Researcher: The binder covers a surface made mostly of loops, with aromatic rings, prolines and exposed backbone, bordered by a charged helix. The target is a bacterial RidA family protein: MKSNRRKFLTKSSVVAAAVALPAAANAQTAAGSKPVKRVHWPGGKAPEKPPLFSGIVTFNNMVFIAGIGAHFKGDIKAHTTHVLDEIEKRLVSVGSSMDKVLKVNVYLNDLKDYAAMNEAYRGRFGGQPPVRTTIAAAGGIPGDSLVEIDCIAAL

The starting design is a 69-residue minibinder: MTEAEREYERNLAELSPEDREALLAAYREAGATGDVAAYTKAHDLNFALSQQYGFDYDIMVTGMLKRFR

Folding the sequences together gives this model.
Amino acid sequence: MKSNRRKFLTKSSVVAAAVALPAAANAQTAAGSKPVKRVHWPGGKAPEKPPLFSGIVTFNNMVFIAGIGAHFKGDIKAHTTHVLDEIEKRLVSVGSSMDKVLKVNVYLNDLKDYAAMNEAYRGRFGGQPPVRTTIAAAGGIPGDSLVEIDCIAAL
Amino acid sequence: MTEAEREYERNLAELSPEDREALLAAYREAGATGDVAAYTKAHDLNFALSQQYGFDYDIMVTGMLKRFR
């Protein structure tokens, strides 16, 4: 191993290259002194006026996905499948994945759908599923959706 | 007419003619075909426009679904 000390002596050049190669990003991943909140806007550009809420937010290595509903005619299994598919697309869009989800909230229009929702839900998050809360929302879910799901994930 | 329905109509009127036409056309197609992909496209456009104009997206979704049953 001493025969390869030039690699370590040139570490300053490699370290300098690595430092120059998004050194700010590397400093941020090392739990830098300033946490970074980022909103991921539709179309990639912030609107001129503040919107009511954001769809996707990242904070350092955490991802927050706003509640997703299913706004079409369908049964609870079709709605649950659609909502989870749309959550997956959003996670992938920021470099996450379904198996990196930490927490899920499920909001049902009616608790009678709990068992059927679980049938479509089971397995969607892989072998180490997230923690979960499930409730039926008083007064229903906006847009006549049978289910709405939000999540928090790791990157 | 509920307050949510009045808000929907005010928002619809506030859209530029171009944005309003695009949004209505997307939901008309979704309603006519029933395709989940068409609904997804319409909802994505609605969300983007609601972000741009400062609308409540869920008010807009509810109004559009009612209009194109």
């Amino acid at each position: 191993m001493k025969s390869n000390r030039r690699k370590f002596l040139t570490k300053s050049s490699v370290v300098a290259a690595a430092v120059a190669l998004p050194a700010a990003a590397n400093a941020q991943t090392a739990a830098g002194s300033k946490p970074v909140k980022r909103v991921h806007w539709p179309g990639g550009k912030a609107p001129e006026k503040p919107p009511l809420f954001s769809g996707i937010v990242t904070f350092n290595n955490m991802v927050f996905i706003a509640g997703i509903g299913a706004h079409f005619k369908g049964d609870i299994k079709a709605h649950t499948t659609h909502v989870l598919d749309e959550i997956e697309k959003r996670l992938v869009s920021v470099g996450s994945s379904m198996d990196k989800v930490l927490k899920v909230n499920v909001y049902l229009n009616d608790l009678k759908d709990y068992a059927a929702m679980n049938e479509a839900y089971r397995g969607r998050f892989g072998g180490q599923p997230p923690v979960r809360t499930t409730i039926a929302a008083a007064g229903g879910i906006p847009g006549d959706s049978l289910v709405e799901i939000d999540c928090i994930a790791a990157l | 007419m509920t307050e949510a329905e009045r808000e929907y109509e005010r928002n619809l009127a506030e859209l530029s003619p171009e944005d309003r036409e695009a949004l209505l056309a997307a939901y008309r197609e979704a309603g006519a075909t029933g395709d989940v992909a068409a609904y997804t496209k319409a909802h994505d456009l609605n969300f983007a426009l609601s972000q741009q104009y400062g609308f409540d997206y869920d008010i807009m979704v509810t109004g559009m679904l009612k209009r194109f049953r």

Modeller: All structures and outcomes here are computed, so experiments might show different effects on binding. Each variant is compared with the incumbent, the best design so far.

Researcher: Binder tyrosine 57, in helix 4, grazes target Phe53 and His71. What does changing it to phenylalanine do?

Modeller: The modelled interface is essentially unchanged, so the incumbent stays. The ring still brushes His71, and the hydroxyl seems dispensable.

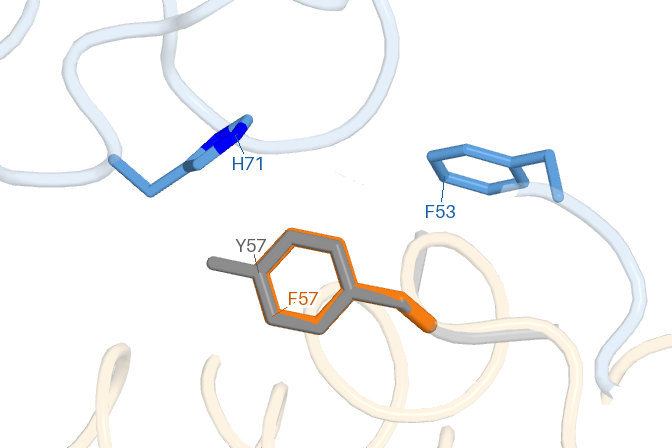
Tyrosine 57 to phenylalanine near target Phe53 and His71, with the old side chain gray, the new one orange and target residues blue. The close-ups each come from a single predicted structure, whose polar contacts are dashed; the text goes by what most predictions agree on, which may be fewer bonds.

Researcher: And leucine 65 to phenylalanine? In helix 4, the leucine rests against target His71 and Gly143.

Modeller: The modelled interaction holds level, and leucine stays. The ring meets target His71, Phe72 and Asp144, while binder Thr62 settles against Gly143. Wider reach brings no evident benefit.

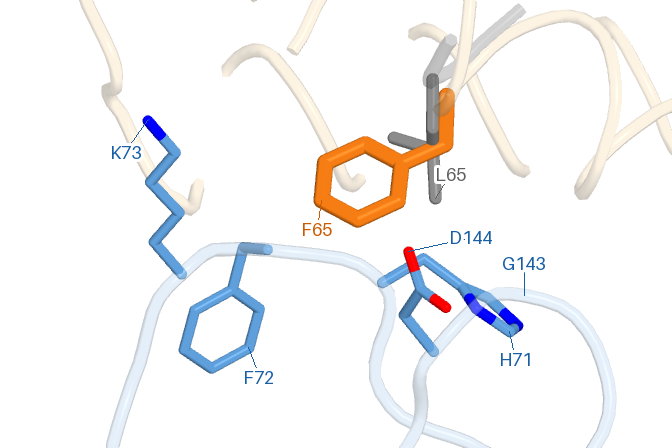
Leucine 65 to phenylalanine, with target His71, Phe72, Gly143 and Asp144.

Researcher: What about threonine 62 to aspartate? This helix 4 residue hydrogen-bonds to the backbone of target Gly143.

Modeller: The modelled interface is about the same, and the edit is dropped. Aspartate also bonds to that backbone, which may explain the tolerance.

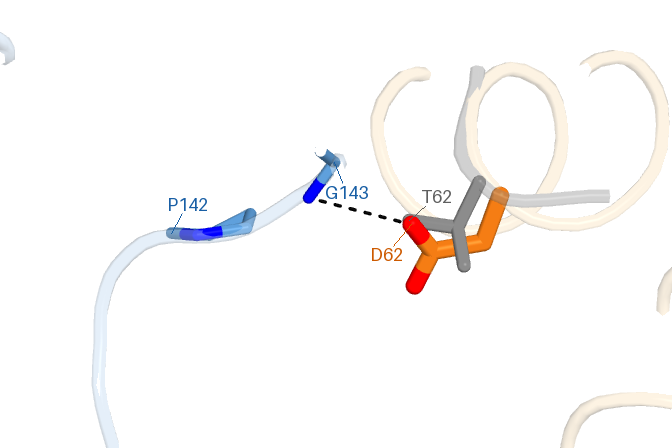
Threonine 62 to aspartate, with target Pro142 and Gly143.

Researcher: Nearby, binder aspartate 58 lies against target Pro142. Suppose it becomes asparagine?

Modeller: The modelled interaction hardly moves, so aspartate remains. The similarly shaped asparagine keeps the contact, suggesting the charge matters little.

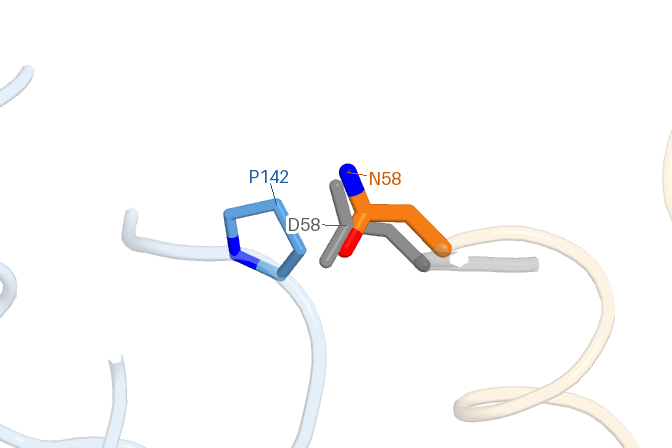
Aspartate 58 to asparagine, beside target Pro142.

Researcher: Then glutamine 51 to glutamate, in helix 3? The glutamine touches target Pro42 and Pro51 and hydrogen-bonds to the Phe53 backbone.

Modeller: The modelled interface deteriorates sharply, and the variant is rejected. The binder can no longer be placed reliably. Glutamate cannot donate a hydrogen bond as the amide can, and its charge probably sits poorly among prolines.

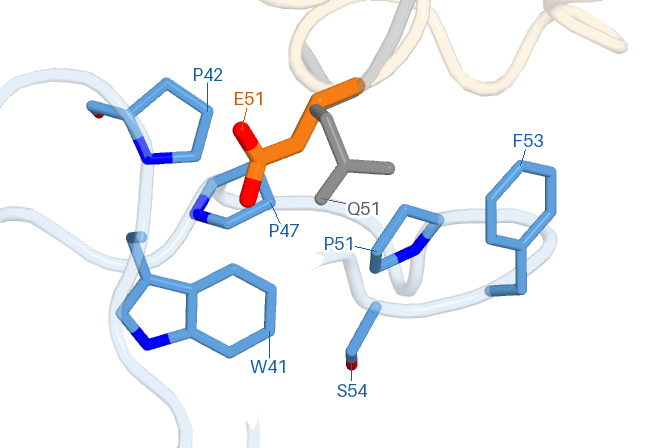
Glutamine 51 to glutamate, laid onto the earlier design's pose, with target Pro42, Pro51 and Phe53.

Researcher: Take histidine 43 to glutamine with phenylalanine 47 to serine, both in helix 3. The histidine touches target His71 and bonds to its backbone; the phenylalanine covers target Pro42, Phe53 and Gly55.

Modeller: The modelled interaction gets much weaker, with no dependable placement, and neither edit is kept. Losing a large ring from a nonpolar patch is a plausible cause, but the effects cannot be separated.

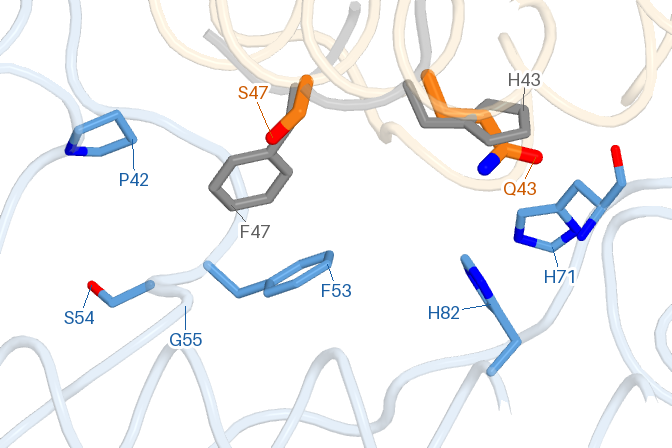
Histidine 43 to glutamine and phenylalanine 47 to serine, with target Pro42, Phe53, Gly55 and His71.

Researcher: How does phenylalanine 55 to serine fare? That binder loop residue only skims target Leu52.

Modeller: It leaves the modelled interface much as it was, and the incumbent stands. Serine skims Leu52 too, so the ring probably contributes little. A salt bridge appears between binder Asp44 and target Arg90, without a net gain.

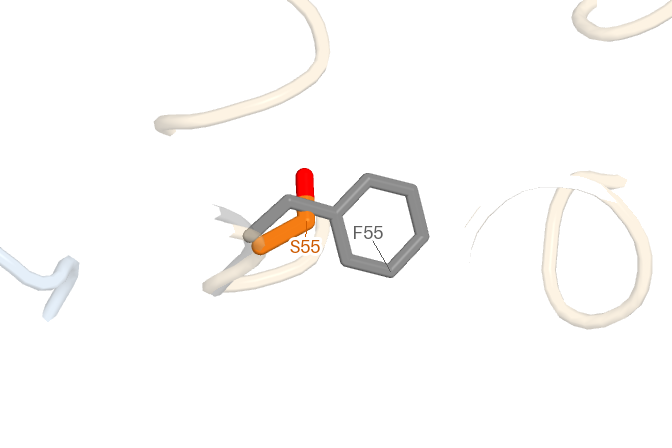
Phenylalanine 55 to serine, with no target residue close enough to draw.

Researcher: Consider glutamine 51 to leucine with aspartate 58 to lysine. The glutamine meets target Pro42, Pro51 and the Phe53 backbone, and the aspartate meets Pro142.

Modeller: The modelled interface deteriorates badly and the binder's position becomes uncertain, so both are discarded. Leucine, like glutamate, cannot donate a side-chain hydrogen bond, which suggests a shared cause, though the lysine may contribute.

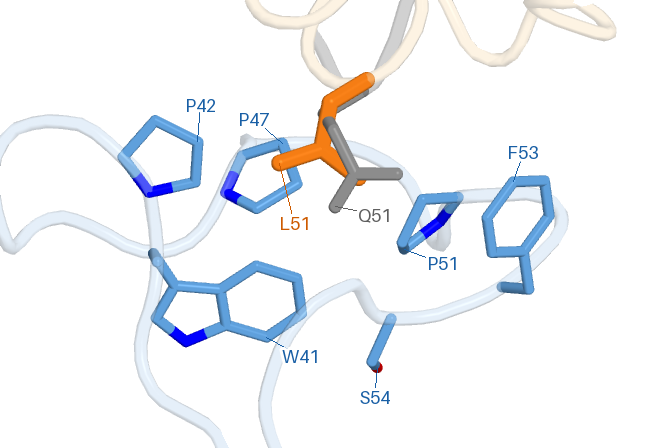
Glutamine 51 to leucine, with target Pro42, Pro51 and Phe53.

Researcher: What of glutamine 52 to leucine with leucine 65 to phenylalanine? The glutamine, in helix 3, brushes target Pro47, while the leucine touches His71 and Gly143.

Modeller: The modelled interaction gets weaker, and the pair is dropped. Binder Leu52 still only brushes Pro47; Phe65 meets His71 and Phe72, and Thr62 leans on Gly143. Phenylalanine alone was neutral, implicating position 52 or the combination, but the contacts show no clear cause.

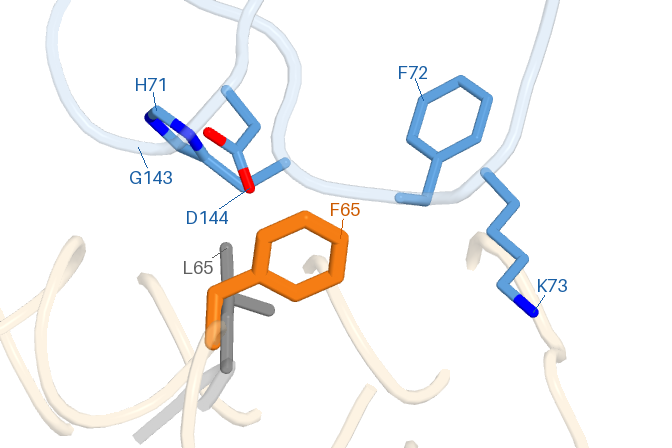
Leucine 65 to phenylalanine, shown with target His71, Phe72 and Gly143.

Researcher: Glycine 54, in the binder loop after helix 3, makes glancing contact with target Pro50 and Pro51. What happens with alanine?

Modeller: The modelled interface improves, making this the new incumbent. Alanine rests against target Lys49. Its methyl group probably adds nonpolar contact and may also steady the binder's loop.

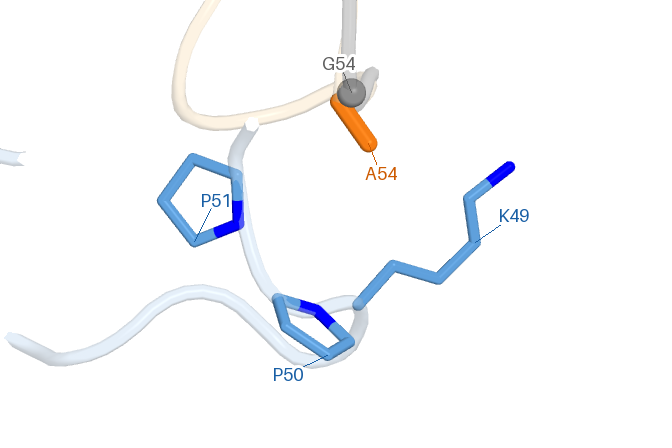
Glycine 54 to alanine, with target Lys49, Pro50 and Pro51.

Researcher: And histidine 43 to asparagine, where the histidine touches target His71 and bonds to its backbone?

Modeller: The modelled interaction gets stronger, and the edit joins Ala54 in the incumbent. Asparagine touches His71, though the hydrogen bond is not seen in this variant. Binder Tyr57 and Leu65 gain contact with His71, so the smaller side chain perhaps lets helix 4 settle closer.

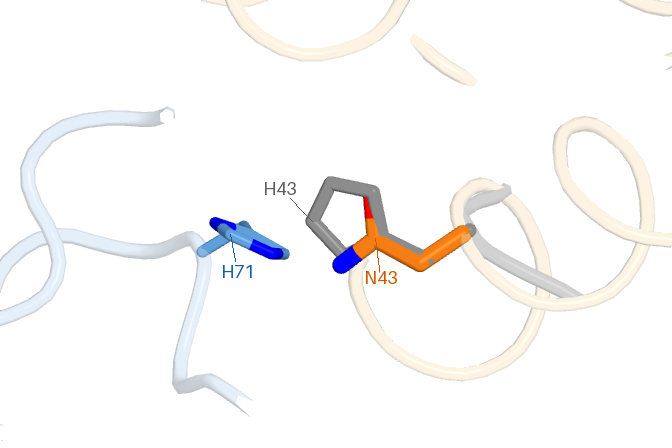
Histidine 43 to asparagine, beside target His71.

Researcher: On this incumbent, what does leucine 65 to phenylalanine do? Leucine still touches target His71 and Gly143.

Modeller: Here the modelled interface deteriorates, so leucine stays. The ring reaches Phe72 and keeps His71 but gives up Gly143. It also touched Asp144 in its neutral variant, so keeping some contact with that target loop may matter.

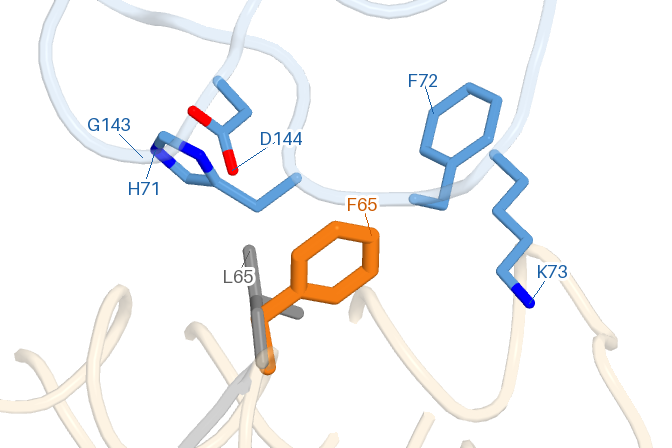
Leucine 65 to phenylalanine, near target His71, Phe72, Gly143 and Asp144.

Researcher: What if that leucine 65, against His71 and Gly143, becomes methionine?

Modeller: The modelled interaction is about as strong as before, and the incumbent holds. Flexible methionine keeps both partners and adds Phe72. Binder Tyr39 gains contact with His71 while Tyr57 loses it, possibly an even trade.

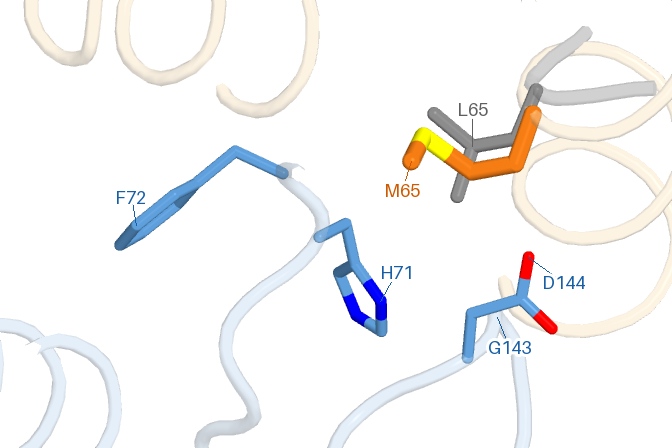
Leucine 65 to methionine, with target His71, Phe72 and Gly143.

Researcher: How about threonine 40 to isoleucine? From helix 3, the threonine lightly touches His82 and Glu86 on the target's helix.

Modeller: The modelled interaction gets weaker, and threonine is retained. Isoleucine does press against His82, but a larger, greasy side chain may suit this polar edge poorly.

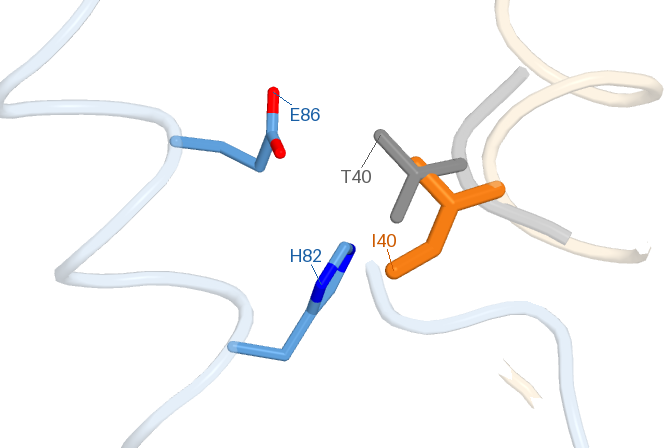
Threonine 40 to isoleucine, with target His82 and Glu86.

Researcher: Take alanine 54 to lysine with leucine 65 to isoleucine. The alanine touches target Lys49, and the leucine His71 and Gly143.

Modeller: The modelled interface deteriorates severely, leaving no trustworthy arrangement, and both are rejected. Lysine could repel Lys49, and isoleucine's branch near the backbone could fit the helix badly. Neither is isolated.

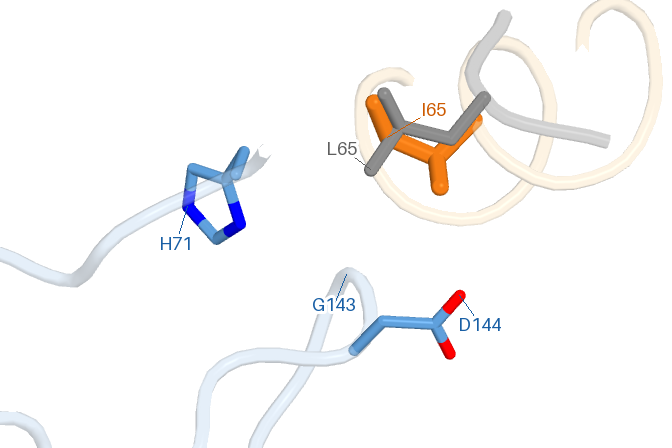
Leucine 65 to isoleucine, with target His71, Gly143 and Asp144.

Researcher: And methionine 64 to leucine, a helix 4 position without lasting target contact?

Modeller: The modelled interface shows no real change, so methionine stays. Leucine also stays clear of the target, presumably serving as an equivalent nonpolar residue.

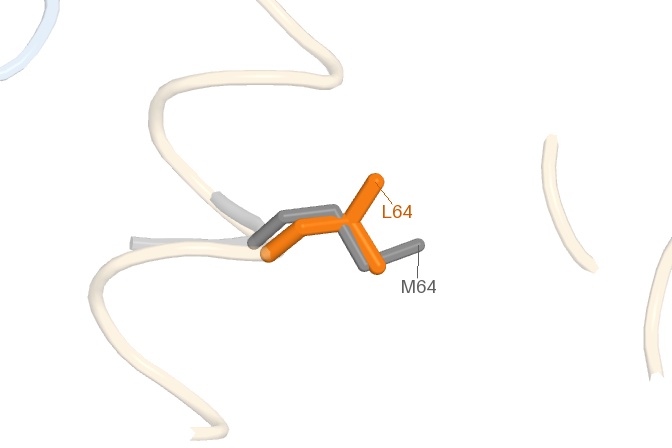
Methionine 64 to leucine, with no target residue within drawing range.

Researcher: What about glutamate 3 to proline, in helix 1, also without steady target contact?

Modeller: The modelled interaction is effectively unchanged, and the edit is left out. Proline makes no contact either, and is often tolerated at the start of a helix.

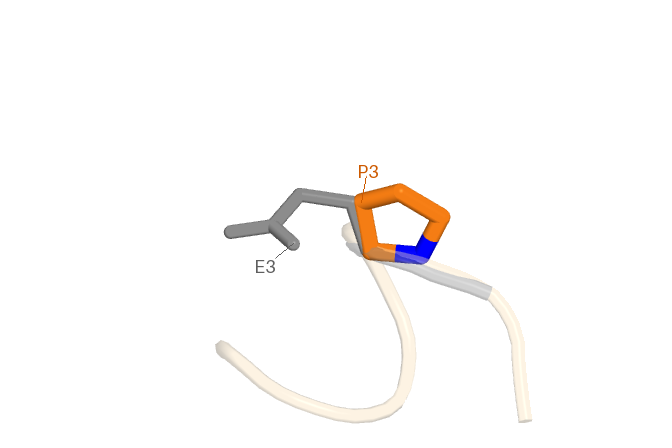
Glutamate 3 to proline, with no target residue near enough to show.

Researcher: Suppose glycine 31 to serine comes with leucine 65 to methionine. The glycine, in helix 2, has no persistent target contact; the leucine touches His71 and Gly143.

Modeller: The modelled interface improves, and both enter the incumbent. Methionine spans target His71, Phe72 and Gly143, while binder Tyr57 leaves His71. Methionine alone was neutral, so serine seems to matter, alone or in combination. It makes no steady target contact, so the contacts don't explain the gain.

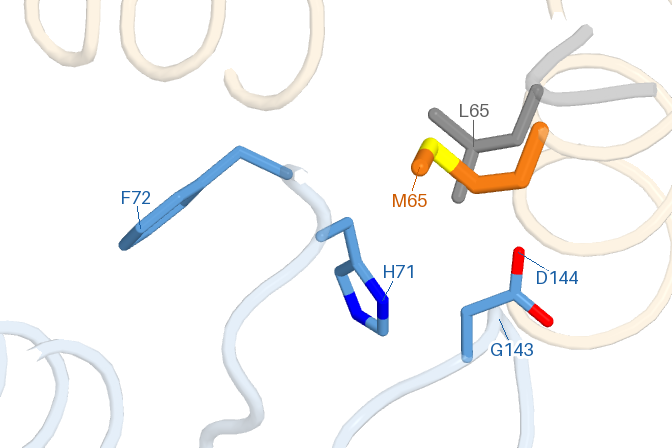
Leucine 65 to methionine, shown beside target His71, Phe72 and Gly143.

Researcher: And phenylalanine 47 to aspartate, where the ring covers target Pro42, Phe53 and Gly55?

Modeller: The modelled interaction gets far weaker, so phenylalanine stays. Aspartate holds no steady contact and the binder shifts. Its Asn43 leaves target His71, its Gln51 loses the backbone bond, and its Asp44 moves away from Glu86. Binder Ser31 bonding to target Lys73 and Tyr57 returning to His71 do not compensate. As the serine variant hinted, this patch probably needs a large nonpolar side chain.

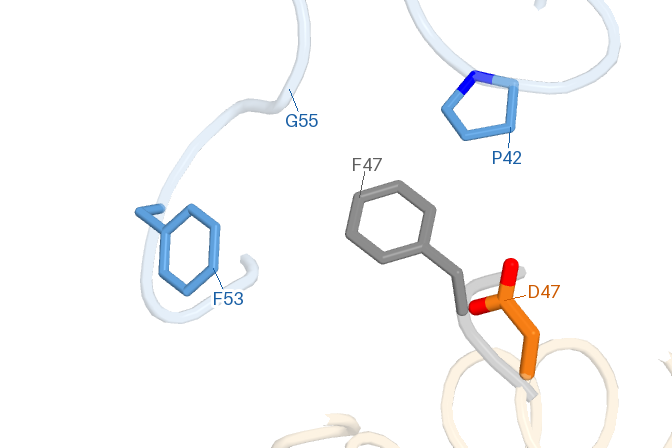
Phenylalanine 47 to aspartate, with target Pro42, Phe53 and Gly55.

Researcher: Which design is best overall?

Modeller: The one carrying glycine 31 to serine, histidine 43 to asparagine, glycine 54 to alanine and leucine 65 to methionine: MTEAEREYERNLAELSPEDREALLAAYREASATGDVAAYTKANDLNFALSQQYAFDYDIMVTGMMKRFR

Its modelled interface improves greatly over the start and is confidently predicted. In this complex, binder Asn43 does bond to the target His71 backbone, Thr40 rests against His82, and Arg69 forms a salt bridge with Asp144.

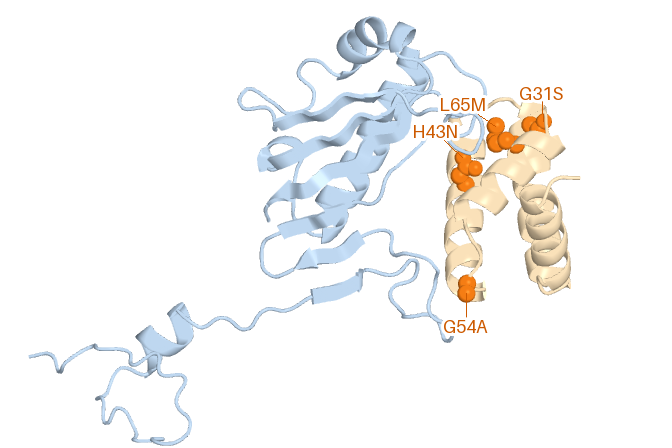
The whole final complex, with the target pale blue, the binder pale orange and side chains that differ from the start as orange spheres.

Researcher: So what does this target want from a binder?

Modeller: The predictions favor an aromatic ring at binder position 47, over target Pro42, Phe53 and Gly55, and a neutral amide at 51, bonding to the Phe53 backbone. Around target His71 and Phe72, they favor compact, polar Asn43 and methionine or leucine at 65, alongside binder Val36, Tyr39 and Val61. Small alanine suits 54, beside target Lys49, and 62 accepts either polar side chain tried against the Gly143 backbone. Serine at 31 is favored together with Met65, for unclear reasons.

They argue against negative charge at 47 or 51, isoleucine at 40 beside the target's charged helix, and phenylalanine at 65. Lysine at 54 or 58 remains suspect, though each appears only in a paired edit.